Biochemist: The target is F(420)H(2) dehydrogenase subunit O from Methanosarcina mazei: MTDCDLCGKGIPTVIPVRTYPPLLRFAYPEGVWKGLCETCLDSAQKTYLEVNRNHTSCRRGKCSLCGSKTGVFSVELQIPDFSKGIVRKDVDVCYRCLKLVDEAYIRYKREQIEQDHEQGRIHGHEHVHPH

The starting binder is a nanobody: EVQLVESGGGVVQPGGSLRLSCAASGFTVSTSNMYWYRQAAGIERELIASINAEGFLHYVKSVKGRFTISRDNSENTMYLQMNSLRAEDTGLYYCAKAKRNLLYISLPPGSLKLYWGQGTLVTVSS

A model of the two together, with the target as the first chain:
Amino acid sequence: MTDCDLCGKGIPTVIPVRTYPPLLRFAYPEGVWKGLCETCLDSAQKTYLEVNRNHTSCRRGKCSLCGSKTGVFSVELQIPDFSKGIVRKDVDVCYRCLKLVDEAYIRYKREQIEQDHEQGRIHGHEHVHPH
Amino acid sequence: EVQLVESGGGVVQPGGSLRLSCAASGFTVSTSNMYWYRQAAGIERELIASINAEGFLHYVKSVKGRFTISRDNSENTMYLQMNSLRAEDTGLYYCAKAKRNLLYISLPPGSLKLYWGQGTLVTVSS
Repeated sequence: MTDCDLCGKGIPTVIPVRTYPPLLRFAYPEGVWKGLCETCLDSAQKTYLEVNRNHTSCRRGKCSLCGSKTGVFSVELQIPDFSKGIVRKDVDVCYRCLKLVDEAYIRYKREQIEQDHEQGRIHGHEHVHPH
Repeated sequence: EVQLVESGGGVVQPGGSLRLSCAASGFTVSTSNMYWYRQAAGIERELIASINAEGFLHYVKSVKGRFTISRDNSENTMYLQMNSLRAEDTGLYYCAKAKRNLLYISLPPGSLKLYWGQGTLVTVSS
């Protein structure tokens, strides 16, 4: 079981997101993989869309995905908790990593739709087109 | 035709090492989602390690730090280096190839459509 790189919970489905930690750029020029759970992927992707729509200003912080000390945005995570049900936690993510999350999100959702179509779980006339 | 042939299984003592090989034909290993599964007696086949087409590595907790997956493009072969072997590692080891190169990794058995090898037996006993 791999733990999610944003919320830290063990997960049965892992969505890889490529990141570019600045301290590792010469050793790993093609980037470093992070693995996210579906819930955290959704939360970060929503933040990316809101930032773009609202022209949200960043603040200085440390990115939870790539470790860059740069402009960051707050992502609200919805973390299951045994005693409390759902715990909300904010983590900081830079714009570049939000964009990389969005790219992974789009691919993941497209693959989910294609898998459902191939298995006959989606009727042809109601099929959802990925972006 | 997609074919996968495992080799390298055998009998080892606890703490020993083995390297398994998965020789592939009909497709290119370095651009495919590839998996190692194992099956102990009376237990369903379980995913233990994977590498996706883009190089993302995944290991389950029970083998992480002890097992290492790798590929050799010139031999079109995937490997599993198994160190610090324990009695609970005893089982039949399968390599597998995804029918589609999906980005994500799903751990529940039967969640992926796979081509399978025949398996190679690993026995860890004193």

Where do they meet?

Structural biologist: Every structure and outcome here is predicted, with nothing measured. Numbering runs sequentially along each chain, without an antibody scheme. The binder's CDR3 pairs its backbone with target Pro12 and Val14 and lies against a helix bearing Arg107, Tyr108, Glu111 and Glu118. CDR2 covers target Val14, Pro16 and Trp33.

Biochemist: Each round builds on the incumbent, the best design so far. What does E54D/R100T do?

Structural biologist: It ranks lower than the start. Binder Glu54 had a salt bridge to target Arg107, and binder Arg100 to target Glu114 and Glu118. Shortening the acid and removing the positive charge may disrupt these, but the variant has no reliable pose.

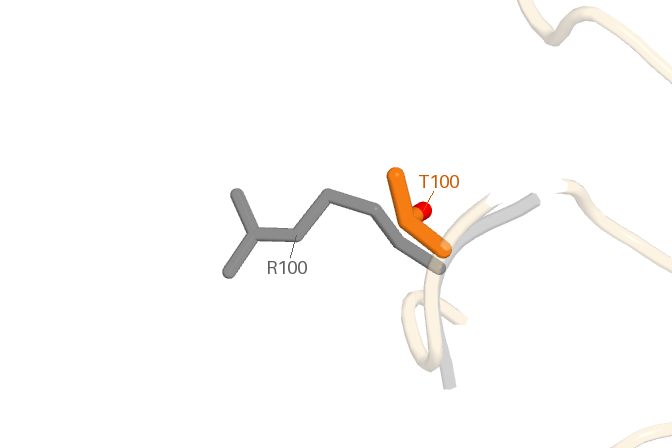
R100T, with the old binder overlaid on the new pose: old side chain gray, new orange, and no target residue (otherwise blue) near enough to draw. Here and below, any dashes link polar atoms that lie close in one sampled model; some don't hold up in repeat predictions, and the text doesn't count them.

Biochemist: And G55W/L103N?

Structural biologist: The predicted effect is negative. Binder Gly55 grazed target Trp33, while binder Leu103 rested against target Pro16, Ala104 and Arg107. Tryptophan might crowd the site, though the new placement is too uncertain to tell.

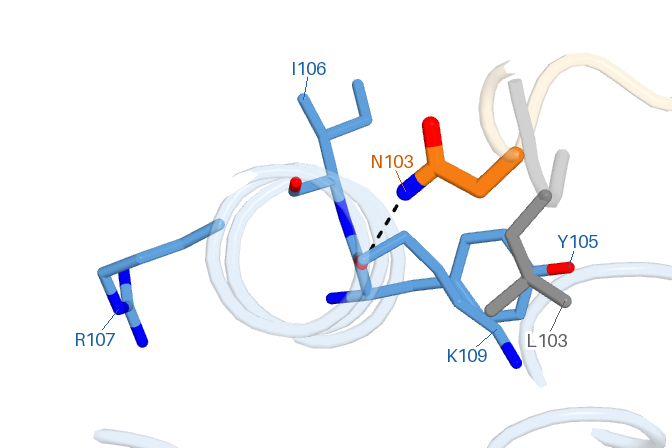
L103N, old binder overlaid on the new pose, with target Tyr105, Ile106, Arg107 and Lys109.

Biochemist: What about H58S/L103E?

Structural biologist: It also ranks lower, with no dependable pose. Serine removes the ring that touched target Thr2 and Val14, and the new glutamate may be repelled by target Glu111, which hydrogen-bonded to that position's backbone.

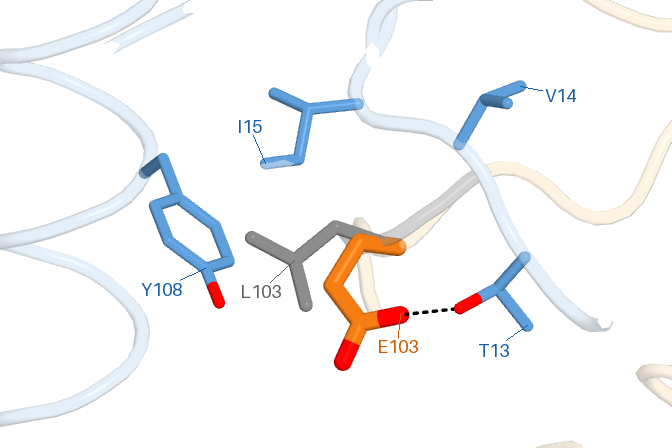
L103E, old binder overlaid on the new pose, with target Thr13, Val14, Ile15 and Tyr108.

Biochemist: How does N52L/L107Y fare?

Structural biologist: It ranks slightly higher and becomes the incumbent. Binder Tyr107 keeps the backbone hydrogen bond and packing with target Pro12, and exchanges target Met1 for Thr2 and Val14. Its ring may cover this patch better, while binder position 52 still only brushes target Pro16. Elsewhere, binder Arg100 gains a salt bridge to target Glu111, and binder Glu54 loses its own.

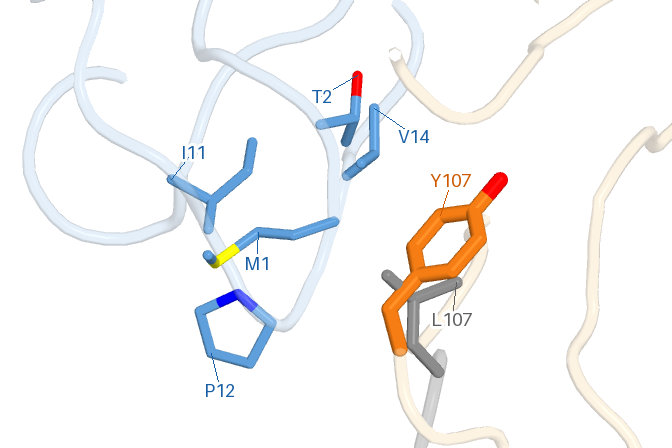
L107Y with target Met1, Thr2, Pro12 and Val14.

Biochemist: And R100T/S111R?

Structural biologist: The ranking is about level, so the incumbent stays. Threonine gives up salt bridges to target Glu111, Glu114 and Glu118. Binder position 111 trades hydrogen bonds with target Gln115 and Gln119 for a salt bridge to Asp116, which may compensate.

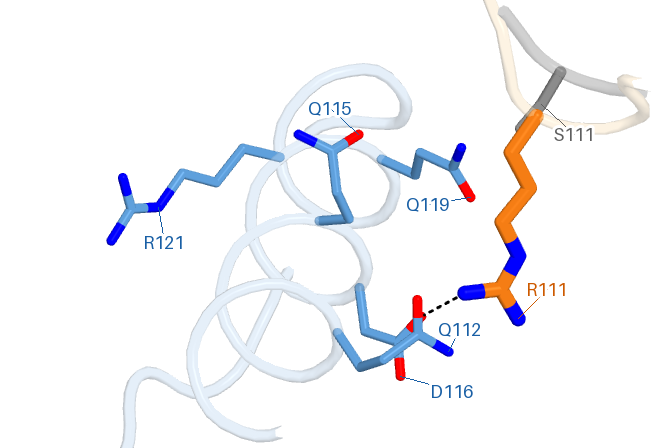
S111R with target Gln115, Asp116 and Gln119.

Biochemist: What happens with Y104I/I105V?

Structural biologist: It ranks far lower and cannot be placed with confidence. Binder Tyr104 lay against target Thr13, Ile15 and Tyr108, a space that isoleucine may fill poorly. Binder Ile105 bonded to target Val14 through its backbone, as valine also could, so I suspect the lost ring.

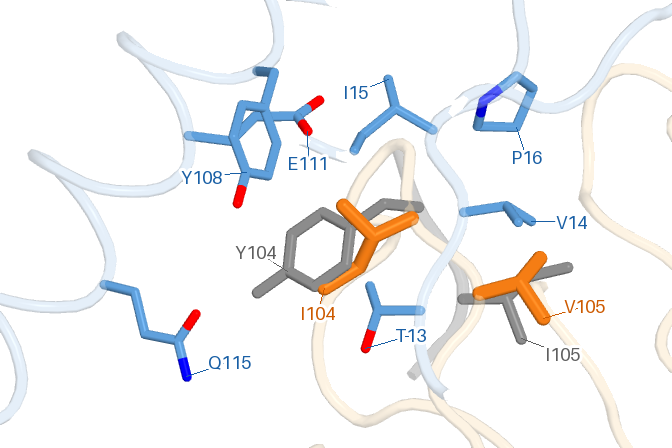
Y104I/I105V with target Thr13, Val14, Ile15 and Tyr108.

Biochemist: And L103S/Y104F?

Structural biologist: The predicted effect is large and positive, and both replacements carry forward. Binder Ser103 touches target Arg107 as leucine did, adding side-chain and backbone hydrogen bonds to target Glu111. Binder Phe104 loses tyrosine's hydrogen bonds to target Gln112 and Gln115 but stays against Thr13, Ile15 and Tyr108. A small hydroxyl plausibly suits the carboxylate, and a plain ring the hydrophobic patch, though their contributions cannot be separated.

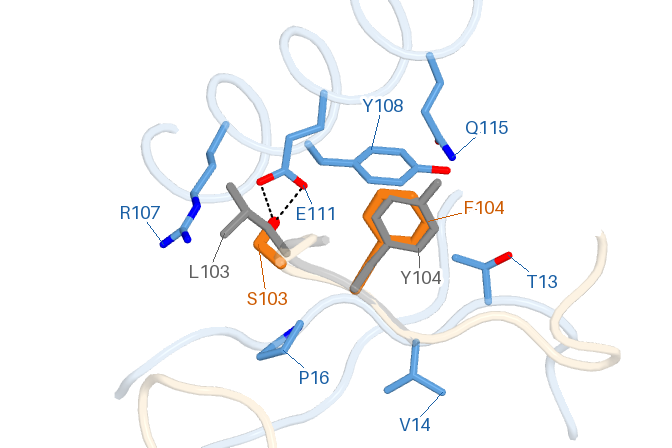
L103S/Y104F with target Thr13, Arg107, Tyr108 and Glu111.

Biochemist: What does E54Y/H58N give?

Structural biologist: A far lower rank. Binder Tyr54 keeps target Trp33 and adds Pro16, while binder Asn58 retains the hydrogen bond to target Thr2 but loses Val14. Binder Phe104 and Ser106 also lose target Thr13. Weaker packing there, or the missing negative charge near target Arg107, could be responsible.

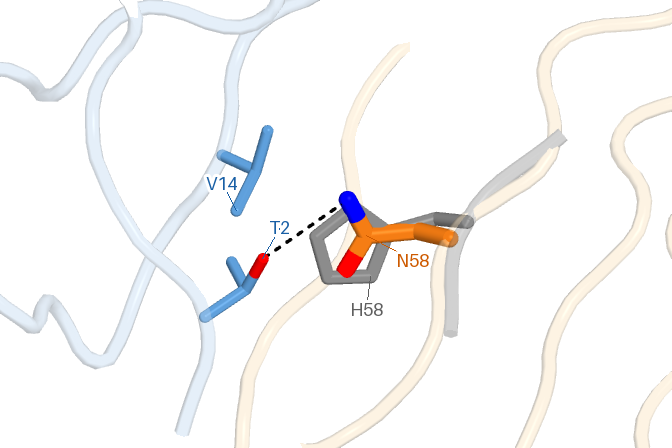
H58N with target Thr2 and Val14.

Biochemist: And L57I/P108S?

Structural biologist: Essentially no change, and neither is kept. Neither original residue had a steady contact with the target, and afterwards only the serine grazes target Pro12.

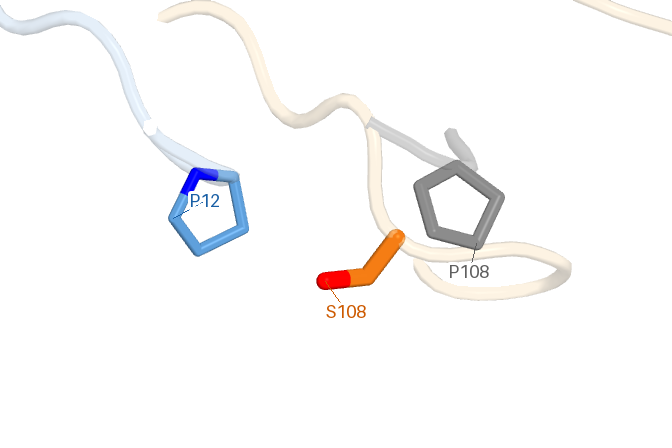
P108S with target Pro12.

Biochemist: How about L52I/S106M?

Structural biologist: The predicted effect is strongly negative. Binder Ser106 hydrogen-bonded to target Thr13, whereas methionine merely skims Pro12, Thr13 and Gln115. Binder position 52 loses its faint touch on target Pro16, and binder Leu102 leaves target Glu111. Methionine's bulk or isoleucine's branching may shift the loops.

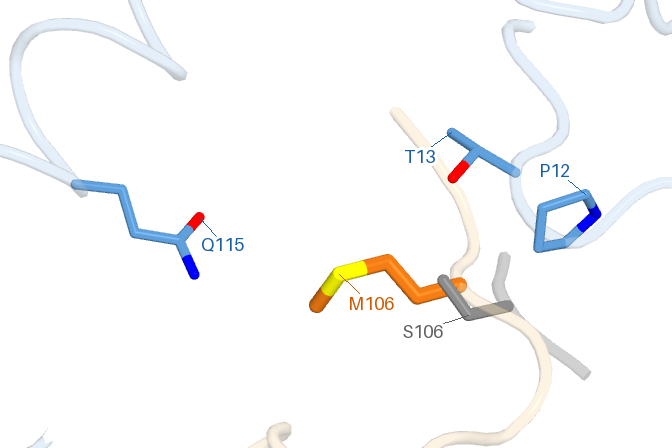
S106M with target Pro12, Thr13 and Gln115.

Biochemist: And L57I/I105V?

Structural biologist: It roughly ties with the incumbent, which stays. Binder position 57 still has no steady contact, and Val105 preserves the backbone bond to target Val14. That tolerance points toward Y104I as the cause of the drop with Y104I/I105V.

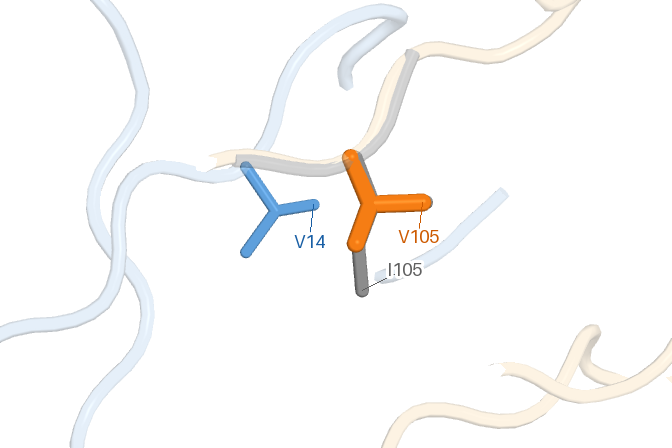
I105V with target Val14.

Biochemist: What about F56Q/F104R?

Structural biologist: That pair ranks far lower, without a trustworthy pose. Binder Phe56 covered target Val14, Pro16, Trp33 and Gly35, and binder Phe104 reached target Ile15 and Tyr108. Flexible polar side chains probably match these largely nonpolar surfaces badly.

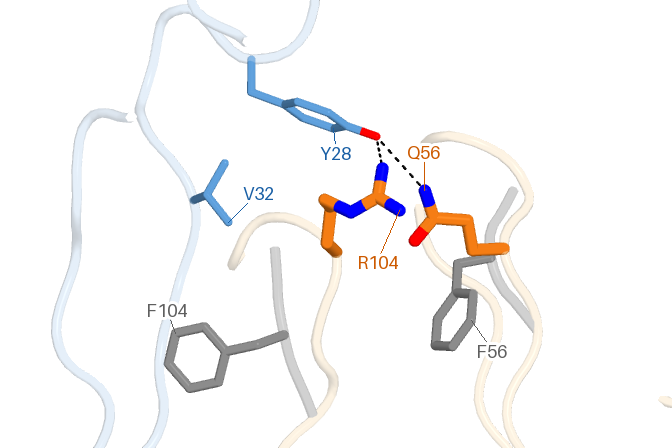
F56Q/F104R, old binder overlaid on the new pose, with target Tyr28 and Val32.

Biochemist: And R100T/Y107L?

Structural biologist: It falls far below the incumbent, and its placement is uncertain. Threonine cannot keep the salt bridge to target Glu118, and leucine replaces the ring on target Pro12. Leucine was accommodated in the start, and threonine alongside S111R, so the cost may depend on the combination.

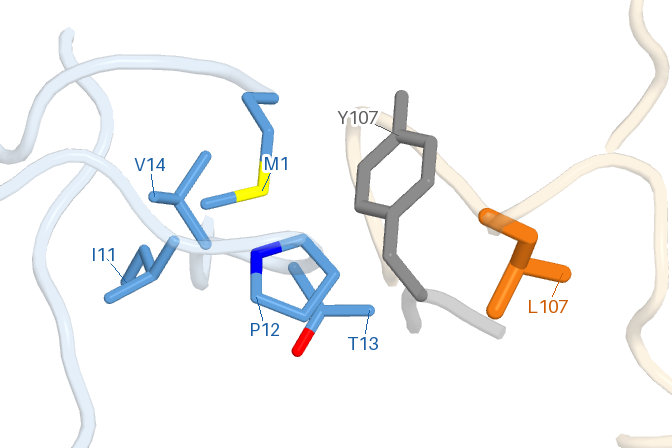
Y107L with target Met1, Pro12 and Val14.

Biochemist: What does F104L/I105Y do?

Structural biologist: Its predicted effect is large and negative, leaving no clear pose. Leucine offers less flat surface to target Ile15 and Tyr108, while a bulky tyrosine might disturb the backbone pairing with target Val14.

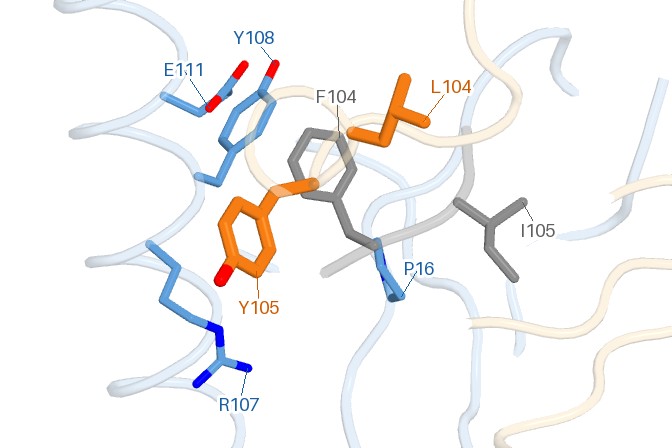
F104L/I105Y, old binder overlaid on the new pose, with target Pro16, Arg107, Tyr108 and Glu111.

Biochemist: And F56M/I105Y?

Structural biologist: Far lower again, with no convincing placement. Methionine removes the ring against target Pro16 and Trp33. Sharing I105Y with the previous round makes that replacement suspect, but it never appears alone.

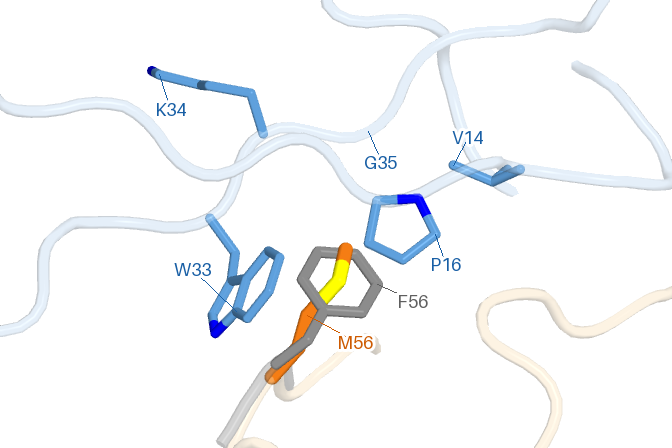
F56M with target Val14, Pro16, Trp33 and Gly35.

Biochemist: How does I105V/P108S fare?

Structural biologist: It ranks slightly higher and takes over as incumbent. Valine keeps the backbone bond to target Val14, serine newly brushes target Pro12, and binder Arg100 settles against target Glu118. Binder Ser106 and Ser111 lose hydrogen bonds to target Thr13 and Gln119. These contacts do not clearly explain the small gain, and each replacement was neutral alongside L57I.

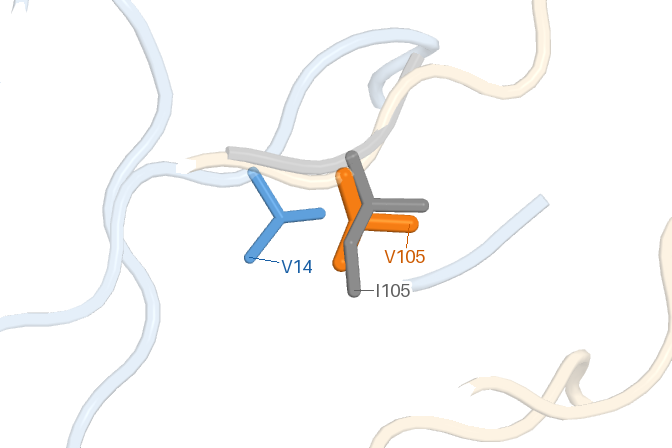
I105V with target Val14.

Biochemist: Which design leads overall?

Structural biologist: The one carrying N52L/L103S/Y104F/I105V/L107Y/P108S: EVQLVESGGGVVQPGGSLRLSCAASGFTVSTSNMYWYRQAAGIERELIASILAEGFLHYVKSVKGRFTISRDNSENTMYLQMNSLRAEDTGLYYCAKAKRNLSFVSYSPGSLKLYWGQGTLVTVSS

It ranks far higher than the start, with moderate confidence in its predicted interface.

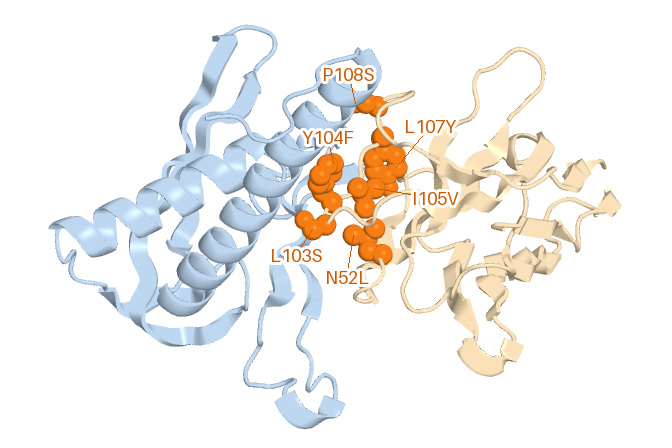
The final complex, target pale blue and binder pale orange, with side chains that differ from the start as orange spheres.

Biochemist: So what does this target want from a binder?

Structural biologist: The predictions favor aromatic rings on its nonpolar patches: binder Phe56 on target Val14, Pro16 and Trp33, binder Phe104 on target Ile15 and Tyr108, and binder Tyr107 on target Pro12. Binder positions 105 and 107 supply backbone pairing, with valine or isoleucine suiting 105.

Around that core, they favor a small hydrogen-bond donor at binder 103 facing target Glu111, and retain binder Glu54 by target Arg107, binder His58 by target Thr2 and Val14, and binder Arg100 by target Glu118.

Because replacements came in pairs, the cautions are inferences. The predictions disfavor losing the binder's rings at 56 or 104, placing an acid at 103, and adding bulk at 55, 105 or 106.